# Binding an acidic surface of ribosomal protein eS6

A surface rich in carboxylates poses a difficult chemical problem, because a binder must compensate each charge it takes out of water while finding enough nonpolar surface to hold. An antibody Fv faced such a site on the small ribosomal subunit protein eS6 of Methanothermobacter thermautotrophicus. All structures and outcomes described here were computed, and none was measured.

Target sequence: MAFKVVISDKEKSVQMEVDPSESRGLIGLTIGDEFDGSIIGLSGYKLKITGGSDKNGFPMKKTVPGARRIRSLVSGGVGYKPRRDGERRRKTFRGNTISDDIVQINTVVIEKGEKPLEELLGADEE

Starting Fv: VH: QVQLVQSGAEVKKPGSSVKVSCKASGGDFVLRGHHWVRQAPGQGLEWIGRINLYYGSINYNQKFKGRATITADKSTSTAYMELSSLRSEDTAVYYCARTTLRYSSLLRYWGQGTLVTVSS VL: QIQLTQSPSSLSASVGDRVTITCSASSSINFLYWYQQKPGKAPKAWIYYANQLVSGVPSRFSGSGSGTDYTLTISSLQPEDFATYYCQQADSEEWTFGGGTKVEIK

The prefixes H: and L: mark the binder's heavy and light chains, each numbered sequentially; target residues have no prefix. Each variant was made from, and compared with, the running best.

## The heavy-chain loops and the light-chain rim

The first variant paired H:Y55R with L:F31N. H:Tyr55 had hydrogen-bonded to Glu22 and the backbones of Ile39 and Gly41, while L:Phe31 lay against Lys4. The predicted result was a neutral change. Arginine still reached Glu22 and Ile39, perhaps standing in for the ring, while asparagine only grazed Lys4.

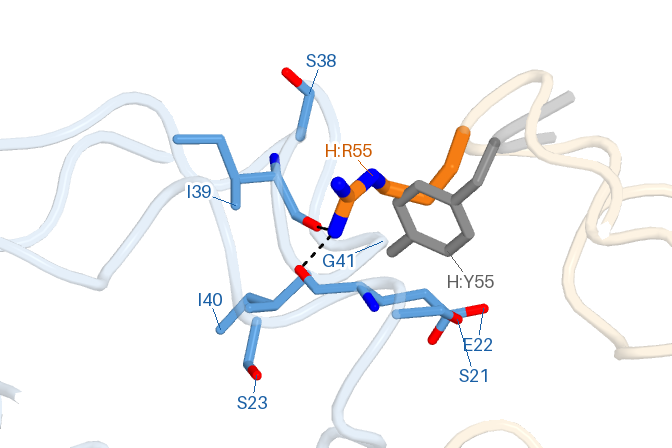
H:Y55R near Glu22, Ile39 and Gly41, with the old side chain gray, the new one orange and target residues blue. In every panel, a dashed line is a polar contact in that particular model; the discussion ignores those that don't recur across predictions.

H:R32K and H:S104F altered a salt-bridge partner of Asp124 and a serine bonded to the backbones of Glu17 and Asp19. Modelled binding afterwards was far weaker. No reliable complex emerged, and neither swap could be blamed alone.

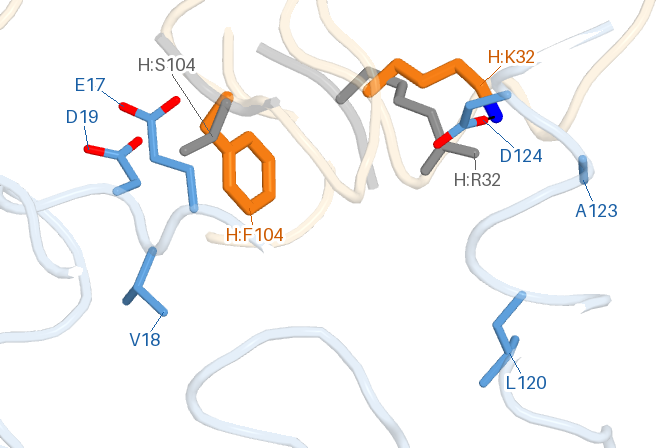
H:S104F and H:R32K near Glu17, Asp19 and Asp124.

H:S104H changed the same serine, while L:N30V replaced an asparagine touching Met1, Ala2 and Val103. As a result, predicted affinity was neither gained nor lost. Valine scarcely reached Val103, but histidine bonded to Glu17 through its own backbone, suggesting that the serine hydroxyl was dispensable.

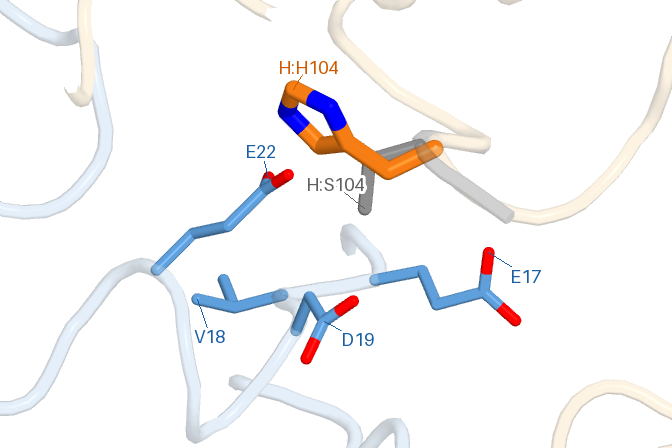
H:S104H beside Glu17, Val18 and Asp19.

H:S105K replaced a serine that held Glu17 through both backbone and side chain. The prediction was a probable setback. Lysine kept the backbone bond, reached Met1 and Ala2, and formed a salt bridge with Asp19, which may not have repaid the lost hydroxyl bond and the desolvation of a charge.

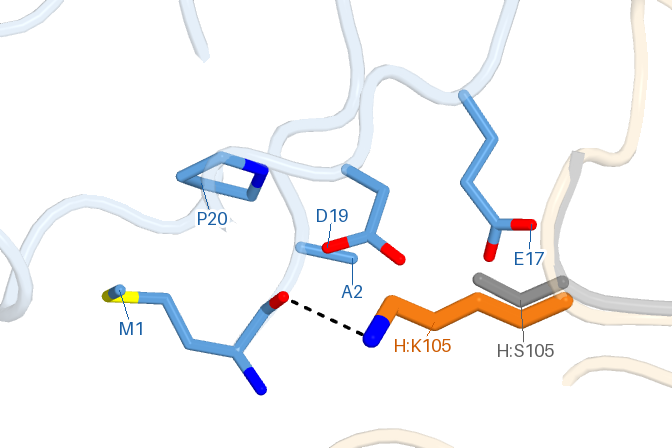
H:S105K among Met1, Glu17 and Asp19.

H:L101W enlarged a leucine resting against Met16 and Leu121. Binding was predicted to be far weaker. The Fv found no dependable placement, possibly because the indole was too bulky for this nonpolar patch.

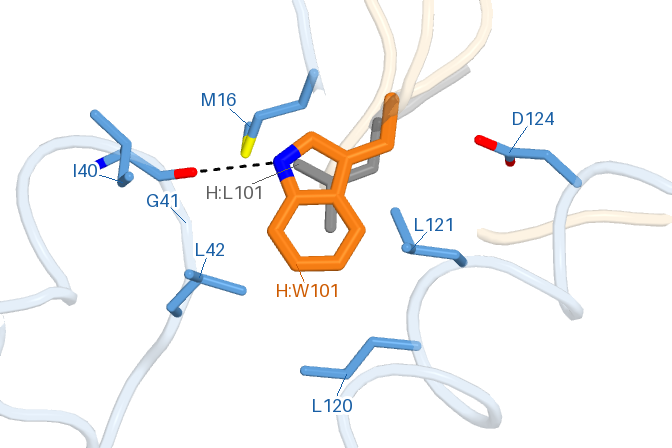
H:L101W near Met16, Leu120 and Leu121.

L:N30F replaced the asparagine that touched Met1 and Val103 and bonded to the Ala2 backbone. Predicted affinity was gained, and this variant became the running best. The ring kept only the Val103 contact, while neighbouring L:Phe31 picked up Phe3; better nonpolar packing plausibly outweighed the lost hydrogen bond.

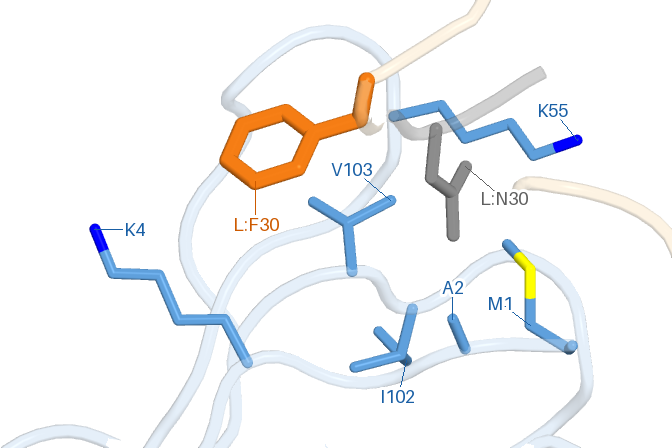
L:N30F near Met1, Ala2 and Val103.

Nearby, L:S28N changed a serine with no lasting target contact. The computed effect was neutral. Asparagine also stayed clear of the target, which probably explained the indifference.

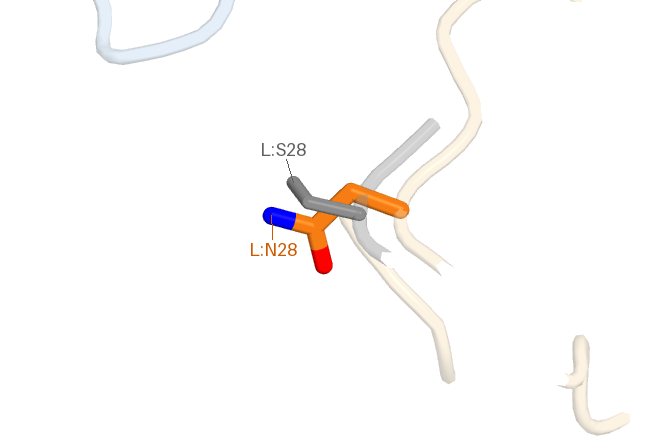
L:S28N, with no target residue close enough to draw.

## Around the target's carboxylates

H:R50E was combined with H:R102H. H:Arg50 only skirted Asp19 to Ser21, whereas H:Arg102 lay across Met16 and Leu121 and formed salt bridges with Glu118 and Glu125. Expected binding was far weaker. No trustworthy arrangement was found; making the binder more negative likely suited this acidic surface poorly, although the swaps were not separated.

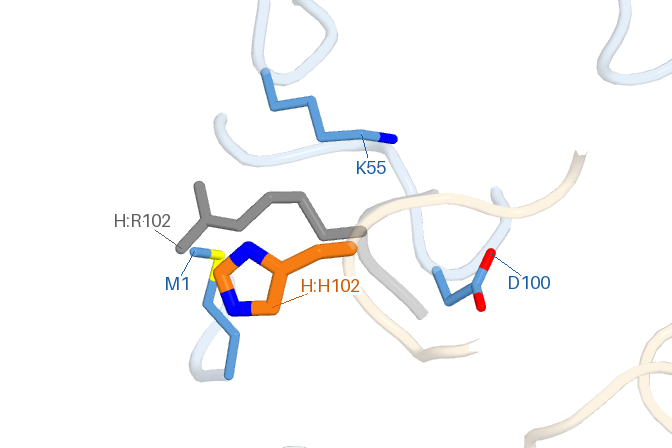
H:R102H with Met1, Lys55 and Asp100, the old binder laid onto the new pose.

H:T99V altered a threonine at the fringe of Asp124, and L:F30N removed the ring lying on Val103. Computed affinity neither rose nor fell, so L:Phe30 stayed. Valine remained peripheral, and asparagine recovered its Ala2 bond. Either valine offset the reversal or the ring's advantage depended on context; the contacts did not say which.

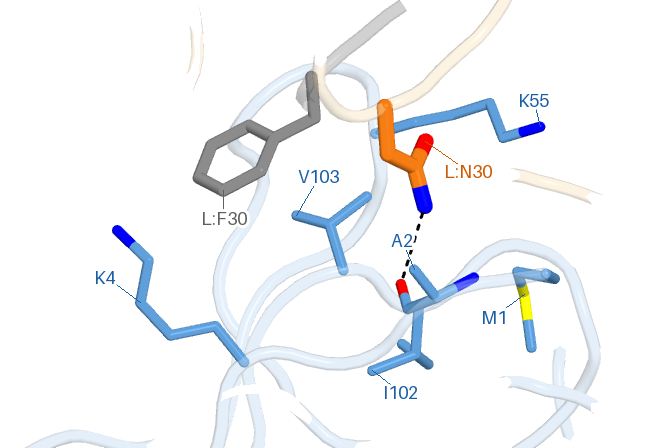
L:F30N near Ala2, Lys55 and Val103.

H:R102D and L:F31E put acids in place of the arginine bridging Glu118 and Glu125 and the ring covering Ala2, Phe3, Lys4 and Glu17. Together they were a large predicted setback. The complex could not be modelled with confidence, plausibly because one or both acids repelled the target's carboxylates.

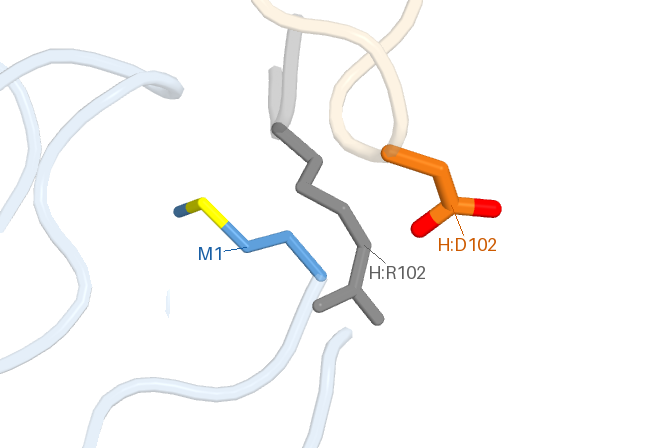
H:R102D with Met1, the old binder laid onto the new pose.

## CDR-H2, CDR-H3 and the target helices

H:Y54S shortened a tyrosine hydrogen-bonded to the Ser38 backbone. Predicted binding after this swap was weaker. Serine made no persistent contact, presumably because its hydroxyl could not span the gap.

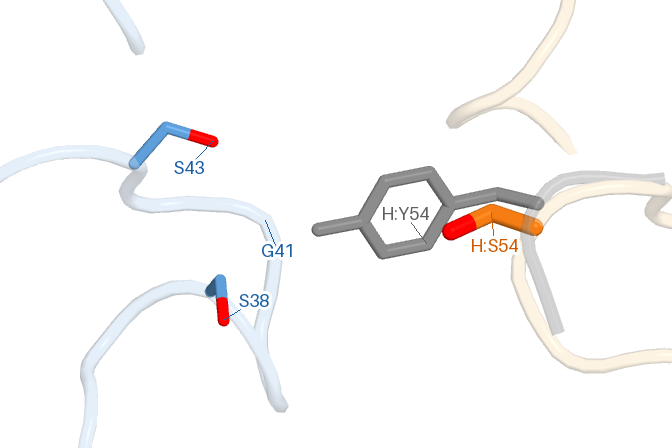
H:Y54S near Ser38, Gly41 and Ser43.

H:L101F exchanged the leucine on Met16 and Leu121 for a single ring. Modelled affinity was essentially unchanged. Phenylalanine additionally reached Gly41, Leu42 and Leu120, but losses elsewhere, including the bridge from H:Arg102 to Glu118, may have cancelled the extra packing.

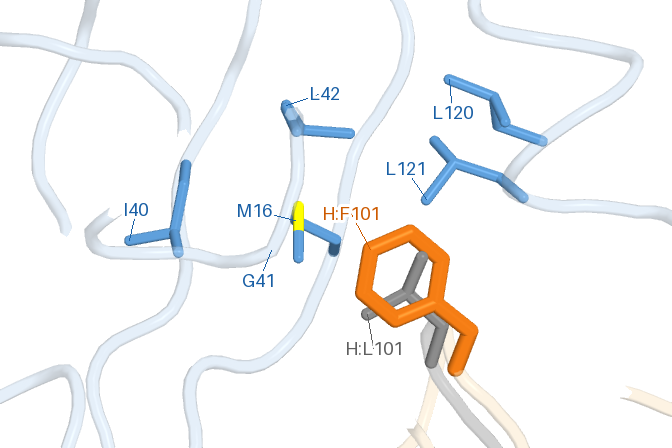
H:L101F among Met16, Leu42, Leu120 and Leu121.

H:T99K placed a positive charge where threonine had only brushed Asp124. This was computed to be a severe setback. No credible complex remained to explain it, though a long, charged side chain may have disturbed the base of CDR-H3 where compact valine had not.

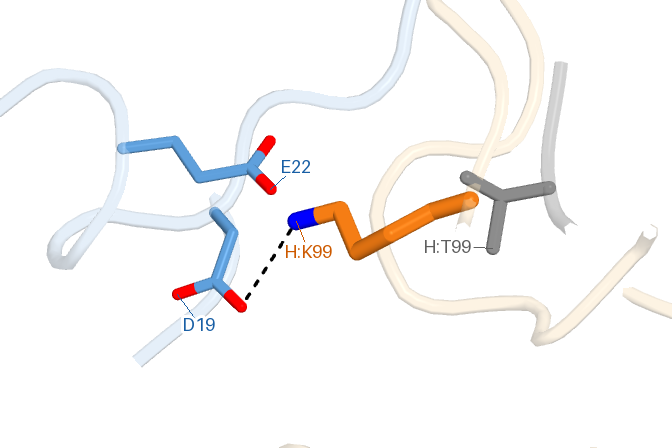
H:T99K with Asp19 and Glu22.

H:Y55L replaced the tyrosine that leaned on Glu22 and Ile39 and bonded to the backbones of Ile39 and Gly41. Binding was expected to be weaker. Leucine retained only Glu22, apparently lacking the reach that tyrosine and arginine had toward the helix.

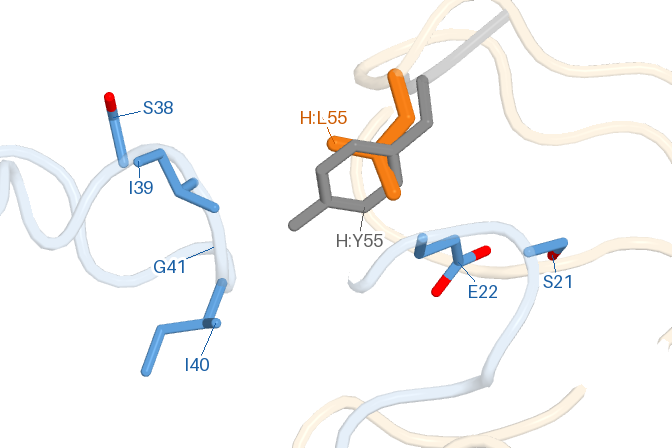
H:Y55L near Glu22, Ile39 and Gly41.

H:Y55F removed only the hydroxyl that made those backbone bonds. A little predicted affinity was gained, making this the running best. The ring rested on Glu22 and Ile40, suggesting that packing against the helix mattered more than hydrogen bonding to it.

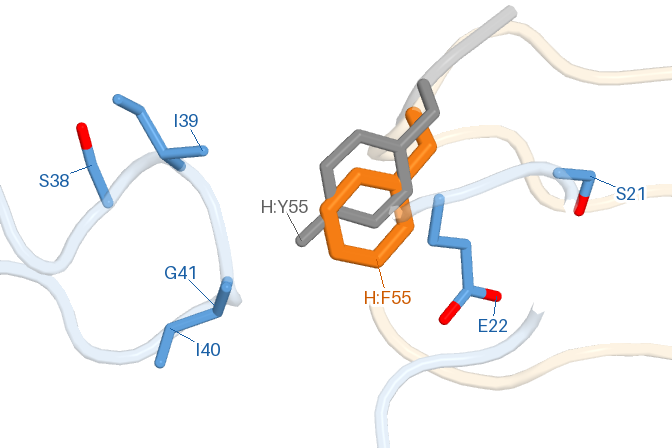
H:Y55F near Glu22, Ile39 and Ile40.

H:S104P replaced the serine bonded to Glu17 and Asp19. The modelled change was neutral. Proline, which cannot donate a hydrogen bond, settled against Glu17 and Val18; that packing or a stiffer loop may have compensated.

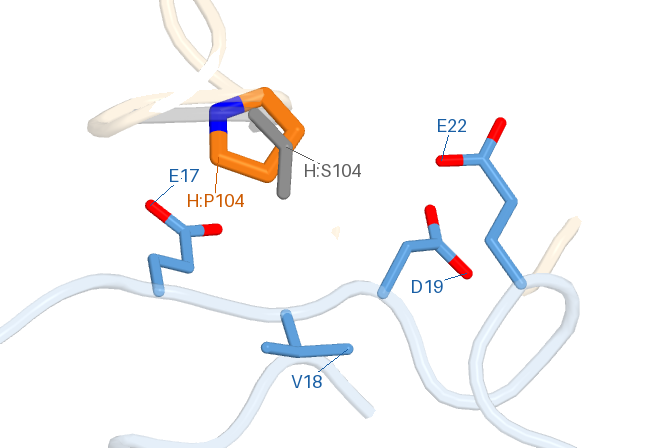
H:S104P beside Glu17, Val18 and Asp19.

## The nonpolar patch and the periphery

H:L31S and L:W95P changed residues in marginal contact with Gly41 and Asp19, respectively. Predicted binding afterwards was stronger, and both swaps entered the running best. Neither new residue held the target, but hydrogen bonds appeared from the H:Leu101 backbone to Asp124 and from H:Ser105 to Asp19. The loops may have seated better, through either swap or both.

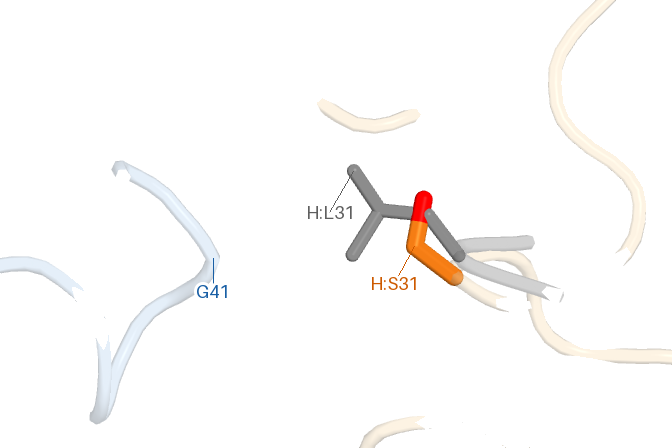
H:L31S near Gly41.

H:F55Y restored the hydroxyl to the ring on Glu22 and Ile40, while H:L101E replaced the leucine now touching Met16, Gly41, Leu120 and Leu121. Much predicted affinity was lost. Tyrosine regained its backbone bonds, but glutamate's packing extended only to Leu121, and H:Arg102 lost its bridge to Glu125. Since the hydroxyl alone had mattered little, the likelier cause was a carboxylate in a nonpolar patch.

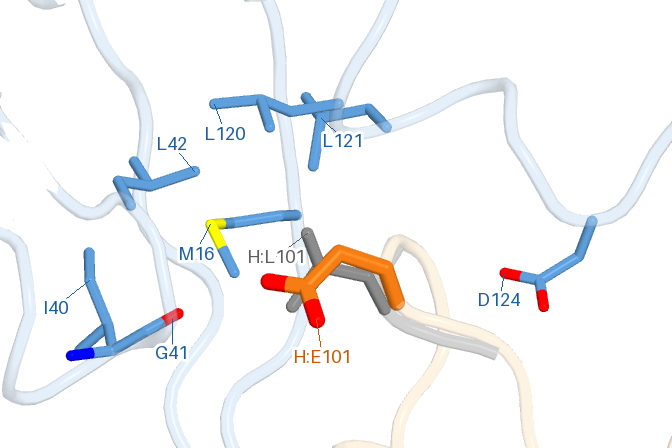
H:L101E among Met16, Leu120, Leu121 and Asp124.

H:I58L altered an isoleucine that made no sustained contact with the target. The prediction was an improvement, and the swap was kept. Leucine also stood apart, and the new contact between distant L:Phe30 and Lys55 did not readily explain the gain.

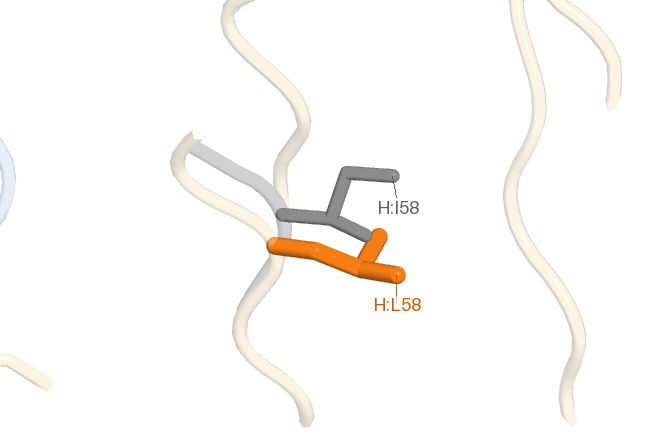
H:I58L, with no target residue within drawing distance.

## The interface as a whole

The best design overall carried H:L31S, H:Y55F, H:I58L, L:N30F and L:W95P. It was predicted to bind far better than the starting Fv, through a confidently modelled interface.

Final Fv: VH: QVQLVQSGAEVKKPGSSVKVSCKASGGDFVSRGHHWVRQAPGQGLEWIGRINLYFGSLNYNQKFKGRATITADKSTSTAYMELSSLRSEDTAVYYCARTTLRYSSLLRYWGQGTLVTVSS VL: QIQLTQSPSSLSASVGDRVTITCSASSSIFFLYWYQQKPGKAPKAWIYYANQLVSGVPSRFSGSGSGTDYTLTISSLQPEDFATYYCQQADSEEPTFGGGTKVEIK

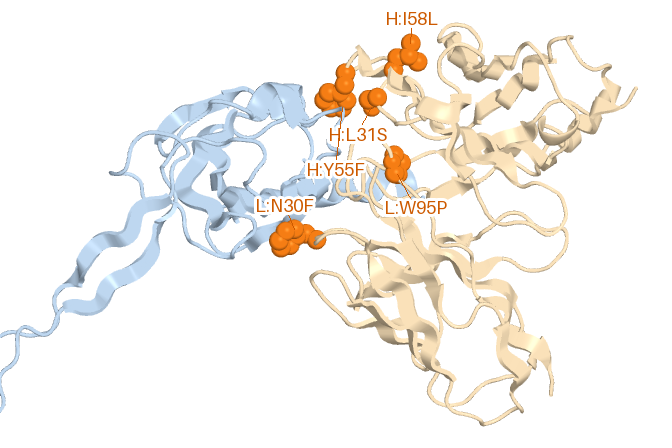
The final complex, with the target pale blue, the binder pale orange and side chains that differ from the start as orange spheres.

The predictions favored a nonpolar centre ringed by well-placed positive charges. Leucine, or equally phenylalanine, at H:101 covered Met16, Leu120 and Leu121. Around it, H:Arg32 and H:Arg98 paired with Asp124, H:Arg102 with Glu125 and H:Arg50 with Asp19, although no arginine was varied alone. Serine appeared to suit H:105 beside Glu17, whereas H:104 tolerated histidine or proline. At the edges, the predictions preferred aromatic rings: tyrosine at H:54 to reach Ser38, phenylalanine at H:55 against Glu22 and Ile40, and, less certainly, phenylalanine at L:30 on Val103. Positions with little direct contact also offered gains.

They disfavored tryptophan or an acid at H:101, shorter side chains at H:54 and H:55, and paired swaps that removed H:Arg102 while adding acids. Nor did extra positive charge suffice on this acidic target, since lysine was strongly disfavored at H:99 and probably unhelpful at H:105.